User: Here is the target, a methyltransferase domain protein from Paenibacillaceae: MTTDFGKVSGDYAKYRDALPDLLFRQLKARGTDFGGRKGLDLGAGTGIFTRALAERGAEVTGIEPSAELIEAAVAQTRQAGMEPIPYVQAAAEEFRLPGTYSFVTAVRAWHWFDRGRTLGNIRRHLMPGGSLIVINSVFESTSEAVRLTFRILKENGIVLKPAGSNAEVRERRSGFPVNWFEEWERHGFRLRHEWEQAYTLAYTHEDWCGKIRSVSWLANESNELRMKVSGELLRNLSDFDAAVLPIPHKYSVAVLTLES

And here is the starting minibinder: MLDERVQDWVERKMEELKKILKLDIEEFEKNFKKLQKENLEAMDAVMDKDPKYFEILLEFQDNLEDAYFRYQLRKMRREEEKQ

A model of the two together, with the target as the first chain:
């Protein structure tokens, strides 16, 4: 009867990782407070950031093209005991809503969009002086836990083709591709703030192993191999000093205003 | 394999991902497995290089995770509809 809903839900930790409260404090310190303000969260996904905005008093609507992700977002709002949050099934490039909004957010979503068309559509919906806030986040590179995970993947034949690269890395600016800043400016958005912030997410050793079992890194592998890898990882994590594994992350923020 | 700029490689792979998301569940699954394998190999290849290479690939990995989760939900919905 069950199609692994419980297993998929229980191991879906990475996709559900929330950004820390520090982000909101930093935004507020730089003049962006969401309380009592009307806004759109583009590429809302399962609603993690949309709910965070609503919890802070925003009148927010999530924009998400996937009916499946909206279904998950609605269920998560209900499970959290929160008042319903409106979601609109639409692409960021194509939605049409009445009125104007004081802010638009895009969290871990800007890569997905046709950025020029999306910027045009944001201009249509954002009030003069309104804010566009673009946020990305990633693991910090070279985390010991990530390195250990890859070593175990290689020992189990999952990553088989080590190849060097001499490619020149173009500079990113505050964690974003440099060309995004030019695109924003060309579409009438003035950059107000840009920064990166290191933070940690705490996992038990078992929670980290559960995350690795659930991620798409092992999508090609049998359940037997996934469990074997998870067990090896758990045993090797016992060499870490702390029972709670701090996994370093970084978020990148650009705050822009619509001025022309 | 990664003789080109990592950013250019990721941009091409992101466009591939957007295209395969429009495919049916079975075709998506086949194409996704290839992309996931390619990104794991790329991450391993740059792991001991400048951390910025790895960060760019991790960003794409987040997009792969989003697509993978969406695919899993689509499969679950199809199974519910058979009920």
């Amino acid at each position: 009867m069950t199609t692994d809903f419980g297993k998929v839900s229980g191991d879906y930790a990475k996709y559900r990782d929330a950004l820390p409260d520090l982000l909101f404090r930093q935004l507020k310190a730089r003049g962006t407070d969401f309380g009592g303000r009307k806004g759109l969260d583009l590429g809302a996904g399962t609603g993690i950031f949309t709910r965070a905005l609503a919890e802070r008093g925003a009148e927010v609507t999530g924009i998400e093209p996937s009916a499946e992700l909206i279904e998950a977002a609605v269920a998560q709002t209900r499970q959290a005991g929160m008042e319903p949050i409106p979601y609109v099934q639409a692409a960021a490039e194509e939605f049409r809503l009445p009125g104007t909004y004081s802010f638009v957010t895009a969290v871990r979503a800007w890569h997905w969009f046709d950025r020029g068309r999306t910027l045009g559509n944001i201009r249509r919906h954002l009030m003069p002086g309104g804010s566009l806030i673009v946020i990305n986040s990633v693991f910090e590179s070279t985390s010991e836990a990530v390195r250990l995970t890859f070593r175990i993947l290689k020992e189990n034949g999952i990553v088989l083709k080590p190849a060097g690269s001499n490619a020149e890395v173009r500079e990113r600016r505050s964690g974003f591709p440099v060309n995004w800043f030019e695109e924003w400016e060309r579409h009438g958005f003035r950059l107000r703030h840009e920064w990166e912030q290191a933070y940690t997410l705490a996992y038990t050793h078992e929670d980290w192993c559960g995350k690795i079992r659930s991620v798409s890194w092992l999508a090609n592998e049998s359940n037997e191999l996934r469990m074997k890898v998870s067990g090896e990882l758990l045993r090797n994590l016992s060499d870490f000093d702390a029972a709670v594994l701090p996994i370093p992350h970084k978020y990148s923020v650009a705050v822009l205003t619509l001025e022309s | 394999m990664l003789d080109e700029r990592v950013q250019d490689w990721v941009e091409r792979k992101m466009e591939e991902l957007k295209k395969i998301l429009k495919l049916d569940i079975e075709e998506f699954e086949k194409n996704f497995k290839k992309l996931q394998k390619e990104n794991l190999e790329a991450m391993d290849a740059v792991m001991d290089k400048d951390p910025k290479y790895f960060e760019i690939l991790l960003e794409f990995q987040d997009n792969l995770e989003d697509a993978y989760f969406r695919y899993q939900l689509r499969k679950m919905r199809r199974e519910e509809e058979k009920q």

Where do they meet?

Expert: The binder's three helices cover a surface that includes target Trp112, Phe150, Ser216 and Trp217, with charged contacts at target Arg147, Lys154 and Arg172. All structures and binding changes here are computed by a prediction model, not measured.

User: Binder Glu80, in helix 3, only grazes target Phe5. Would Glu80Ala loosen the binder's grip?

Expert: No, the predicted grip stays about the same, so the starting design stands. Alanine just brushes target Met1 and Thr3, suggesting that this position is peripheral.

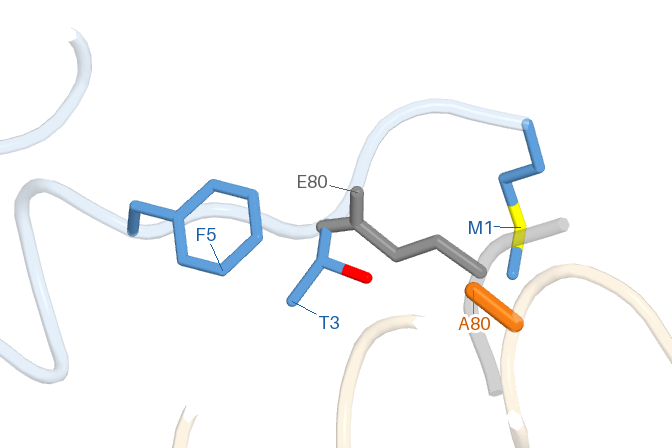
Glu80Ala near target Met1, Thr3 and Phe5, with the old side chain gray, the new one orange and target residues blue. Only one of the repeated predictions is pictured each time, with dashes for its possible hydrogen bonds; the text follows the consensus of the predictions, so the two can differ.

User: Binder Lys49, in a loop, lightly touches target Ser165. Should I worry that Lys49Thr might wreck binding?

Expert: Yes, binding is predicted to worsen greatly, and the mutation is dropped. This candidate cannot be placed reliably on the target, and lysine's faint contact doesn't explain the loss.

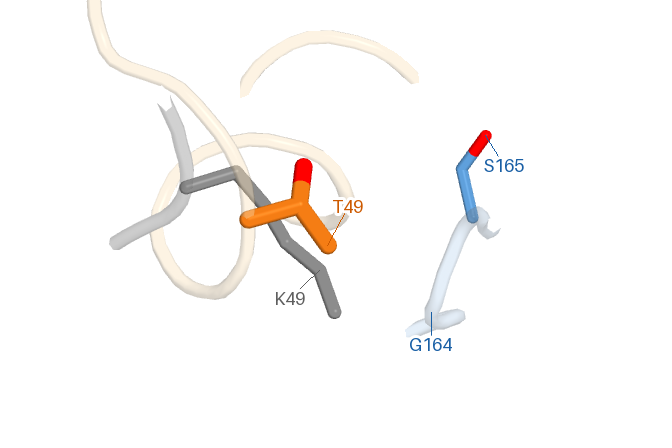
Lys49Thr overlaid on the earlier pose, near target Gly164 and Ser165.

User: Next door, binder Asp48 forms a salt bridge with target Arg147. How would Asp48Gln fare?

Expert: Likely far worse, so aspartate stays. There is no dependable structure to inspect, but neutral glutamine cannot form that salt bridge, which may account for the drop.

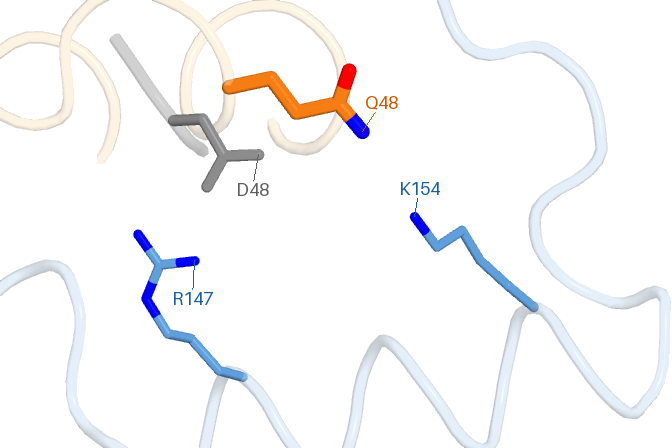
Asp48Gln overlaid on the earlier pose, near target Arg147 and Lys154.

User: Binder Met1 has no consistent target contact. Is my colleague right that Met1Ile binds more poorly?

Expert: No, predicted binding is comparable, and methionine stays. Isoleucine rests against target Ala163, but this contact at the tip of the chain seems to add little.

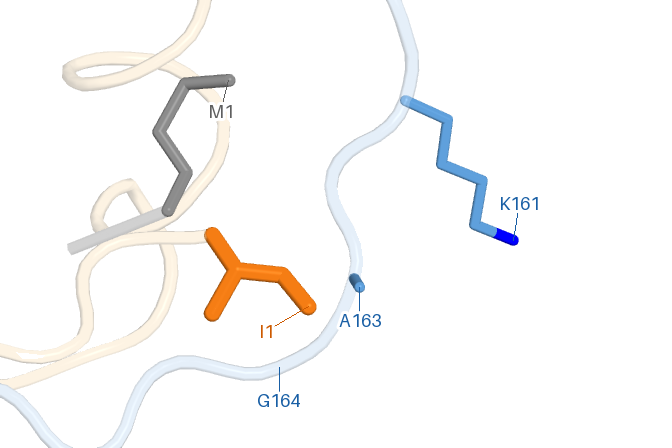
Met1Ile with target Lys161, Ala163 and Gly164.

User: In helix 3, binder Asn63 lies against target Trp112 and hydrogen-bonds to it. Would Asn63Leu lose grip?

Expert: No, the modelled grip is similar, and the mutation is not kept. Leucine contacts target His111 and Trp112, so nonpolar packing may make up for the missing hydrogen bond.

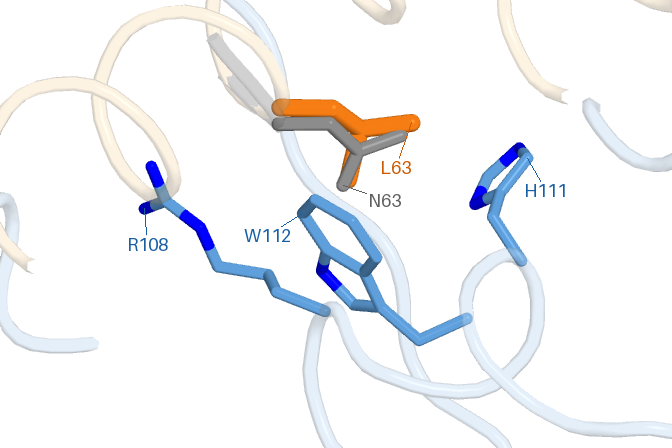
Asn63Leu with target Arg108, His111 and Trp112.

User: Binder Phe69, also in helix 3, nestles against target Tyr12, Thr46 and Leu69. I'm worried about Phe69Tyr. Should I be?

Expert: Yes, predicted binding is worse, so phenylalanine stays. The candidate's placement is uncertain, but the added hydroxyl may crowd this largely nonpolar patch or lack a bonding partner there.

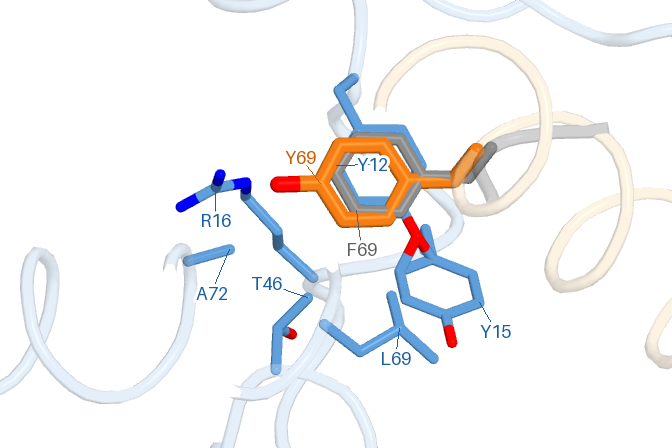
Phe69Tyr overlaid on the earlier pose, near target Tyr12, Thr46 and Leu69.

User: Binder Glu65, in helix 3, touches target Val215 and hydrogen-bonds to Ser216 and Trp217. How would Glu65Asp compare?

Expert: Likely better, and it becomes the best design so far. Aspartate gives up the bond to target Trp217 but still touches Val215 and bonds to the side chain and backbone of Ser216. The same charge on a shorter side chain may fit this loop with less strain.

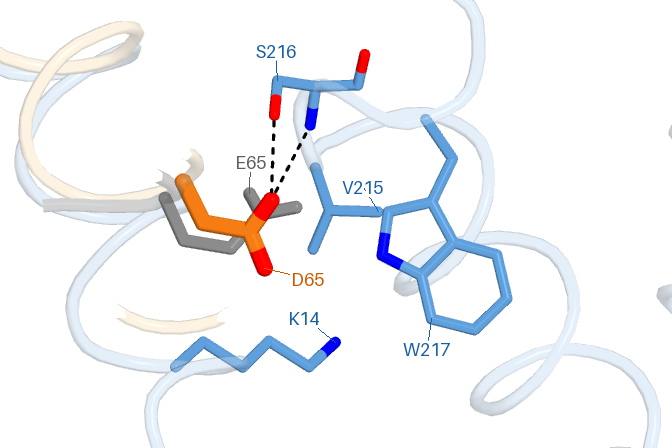
Glu65Asp with target Val215, Ser216 and Trp217.

User: In helix 2, binder Leu40 sits among target Phe150, Val159 and Trp217. My colleague expects Leu40Trp to weaken binding. Do you agree?

Expert: Yes, the predicted loss is large, so leucine stays. Tryptophan still meets target Phe150 and Trp217 but trades Val159 for Ile158, and binder Lys33 loses its backbone hydrogen bond to target Asn220. The bulky ring probably disturbs how the helix sits.

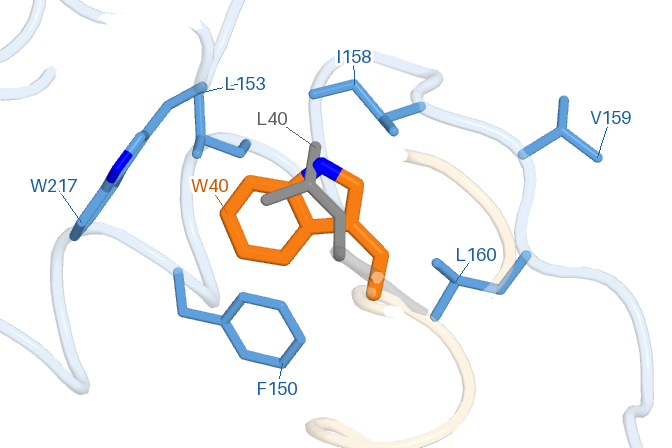
Leu40Trp with target Phe150, Ile158, Val159 and Trp217.

User: Binder Arg5, in the opening loop, makes a salt bridge with target Glu168 but lies close to target Arg170. Would Arg5Asp loosen the hold?

Expert: No, the hold is predicted to tighten, and this mutation joins Glu65Asp. Aspartate touches target Val169, forms a salt bridge with Arg170 and hydrogen-bonds to that arginine's backbone. Turning repulsion into attraction apparently outweighs losing the old bridge.

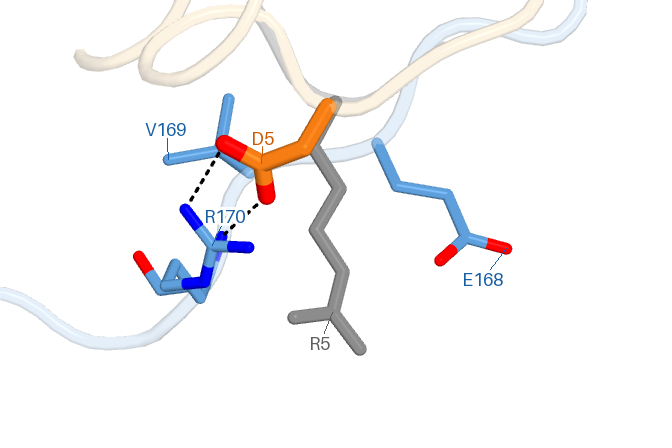
Arg5Asp with target Glu168, Val169 and Arg170.

User: Binder Glu80 now skims target Thr2. Is there reason to fear Glu80Met?

Expert: No, it seems to leave predicted binding alone and is not carried forward. Like alanine, methionine hardly reaches target Met1 and Thr3, which again suggests a minor position.

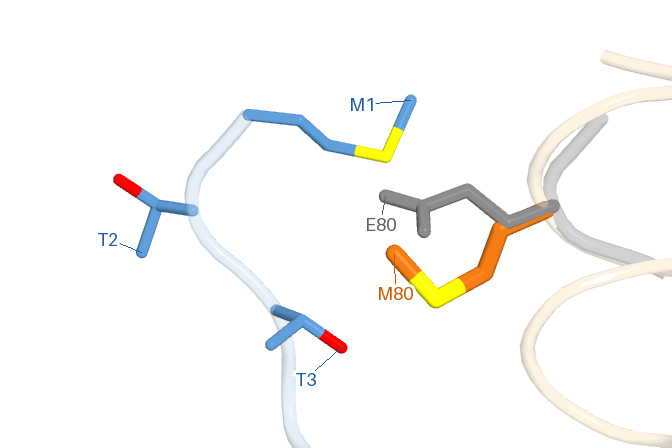
Glu80Met with target Met1, Thr2 and Thr3.

User: Binder Gln36, in helix 2, lies against target Ser216 and Trp217, hydrogen-bonding to the serine. How would Gln36Phe do against the best design so far?

Expert: Likely worse, so it is set aside. Phenylalanine touches both target residues but cannot make the hydrogen bond, a plausible source of the loss.

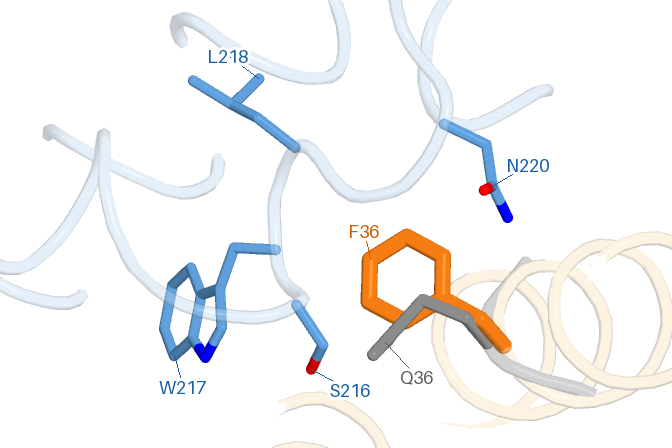
Gln36Phe with target Ser216, Trp217 and Asn220.

User: Binder Asp62, in helix 3, has a salt bridge with target Arg16. Is it true, as my colleague thinks, that Asp62Gln binds more poorly?

Expert: No, it is predicted to bind more strongly and is kept alongside Glu65Asp and Arg5Asp. Glutamine exchanges the bridge for a hydrogen bond to the backbone of target Ser137. Its longer reach and ability to donate hydrogen bonds may suit that strand.

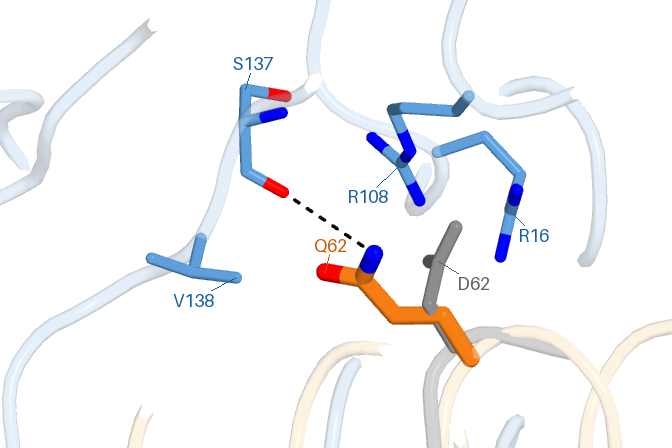
Asp62Gln with target Arg16, Arg108, Ser137 and Val138.

User: Binder Asp50 is a loop residue with no stable target contact. Would Asp50Asn cost any grip?

Expert: Yes, the computed grip loosens, so aspartate stays. Asparagine finds no stable partner either, so direct contacts don't explain it. Binder Met47 loses its backbone hydrogen bond to target Arg147, which could reflect a shift in the loop.

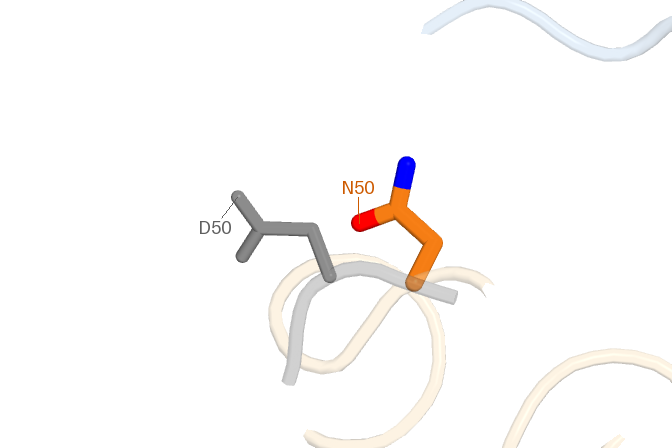
Asp50Asn, with no target residue close enough to draw.

User: In helix 3, binder Leu58 leans on target Val138 and Phe139. Should Leu58Ile concern me?

Expert: No, predicted binding is about level, and leucine stays. Isoleucine meets the same target residues, so this strand seems to accept either nonpolar shape.

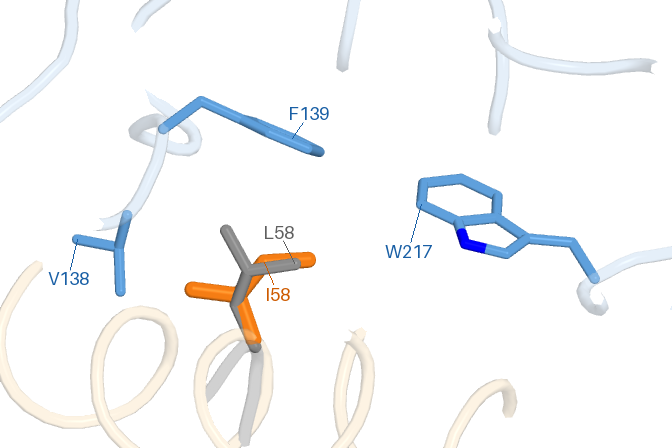
Leu58Ile with target Val138, Phe139 and Trp217.

User: Binder Tyr53, early in helix 3, covers target Ala167, Glu168 and Val169. Were the binder to carry Tyr53Ala, how would it fare?

Expert: Likely on par with the best design so far, which stands. Alanine retains only a glancing contact with target Val169, so the ring appears to contribute less than its contacts suggest.

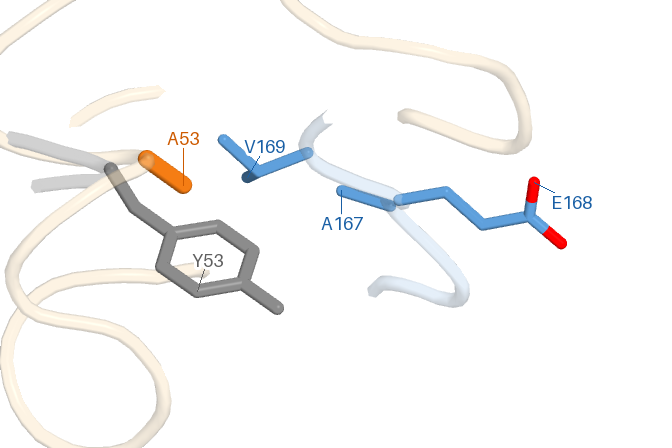
Tyr53Ala with target Ala167, Glu168 and Val169.

User: Back to binder Gln36, which bonds to target Ser216 and touches Trp217. My colleague thinks Gln36Tyr weakens binding. What is your view?

Expert: The prediction agrees, and glutamine stays. Tyrosine keeps the packing, reaches target Asn220 and hydrogen-bonds to Glu221. Yet both aromatic replacements lose the bond to target Ser216 and the one from binder Lys33 to target Asn220, suggesting that a slim amide fits better.

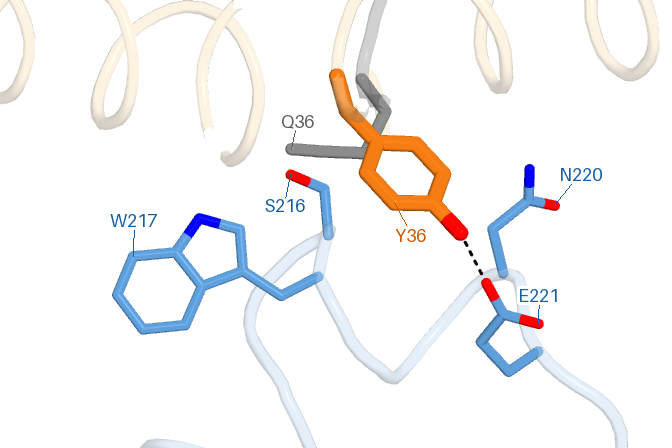
Gln36Tyr with target Ser216, Trp217, Asn220 and Glu221.

User: In the opening loop, binder Glu4 hydrogen-bonds with target Glu168, backbone to backbone. Would Glu4Asn slacken the grip?

Expert: No, the expected grip is much the same, and glutamate stays. The bond persists, presumably because it doesn't involve the side chain.

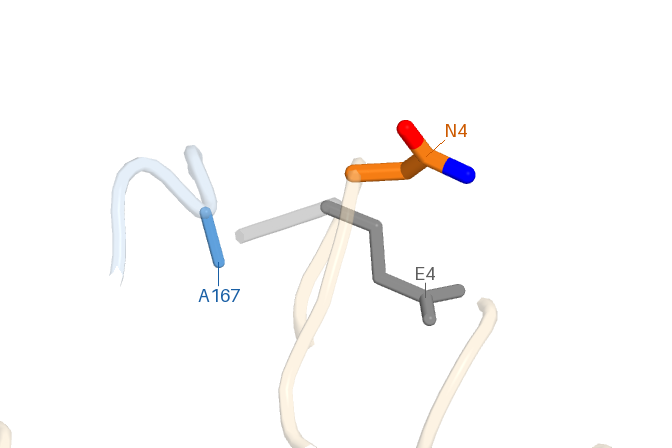
Glu4Asn with target Ala167.

User: Which candidate comes out best overall?

Expert: The one carrying Arg5Asp, Asp62Gln and Glu65Asp. Its interface is modelled with confidence, and it is predicted to bind far better than the start.

Its sequence is: MLDEDVQDWVERKMEELKKILKLDIEEFEKNFKKLQKENLEAMDAVMDKDPKYFEILLEFQQNLDDAYFRYQLRKMRREEEKQ

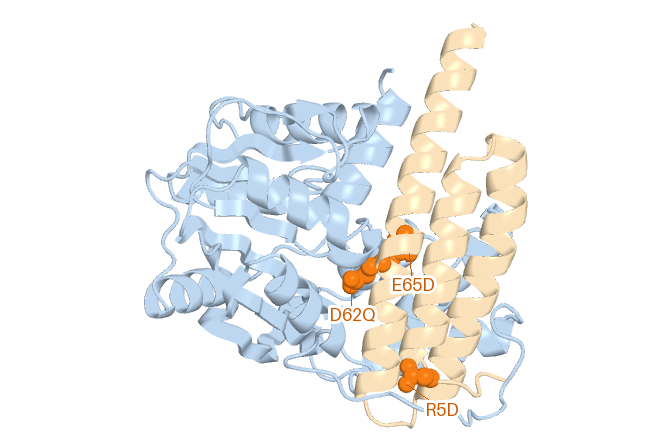
The final complex, with the target pale blue, the binder pale orange and side chains that differ from the start as orange spheres.

User: So what does this target want from a binder?

Expert: The predictions favor closely matched polar groups: binder Asp5 opposite target Arg170, binder Gln62 reaching the backbone of target Ser137, and binder Asp65 and Gln36 bonding to target Ser216. They also favor keeping the binder loop from Asp48 to Asp50 intact, including its salt bridge to target Arg147.

For packing, they favor a medium-sized leucine at binder position 40, against target Phe150 and Trp217, and phenylalanine at binder position 69, against target Tyr12. Binder Met14, Leu17 and Leu21 cover target Trp112, though no candidate tests them. Binder positions 1, 4, 53, 58, 63 and 80 tolerate the replacements tried. The changes to avoid are tryptophan at 40, aromatic rings at 36, tyrosine at 69, and the neutral replacements tried at 48 to 50.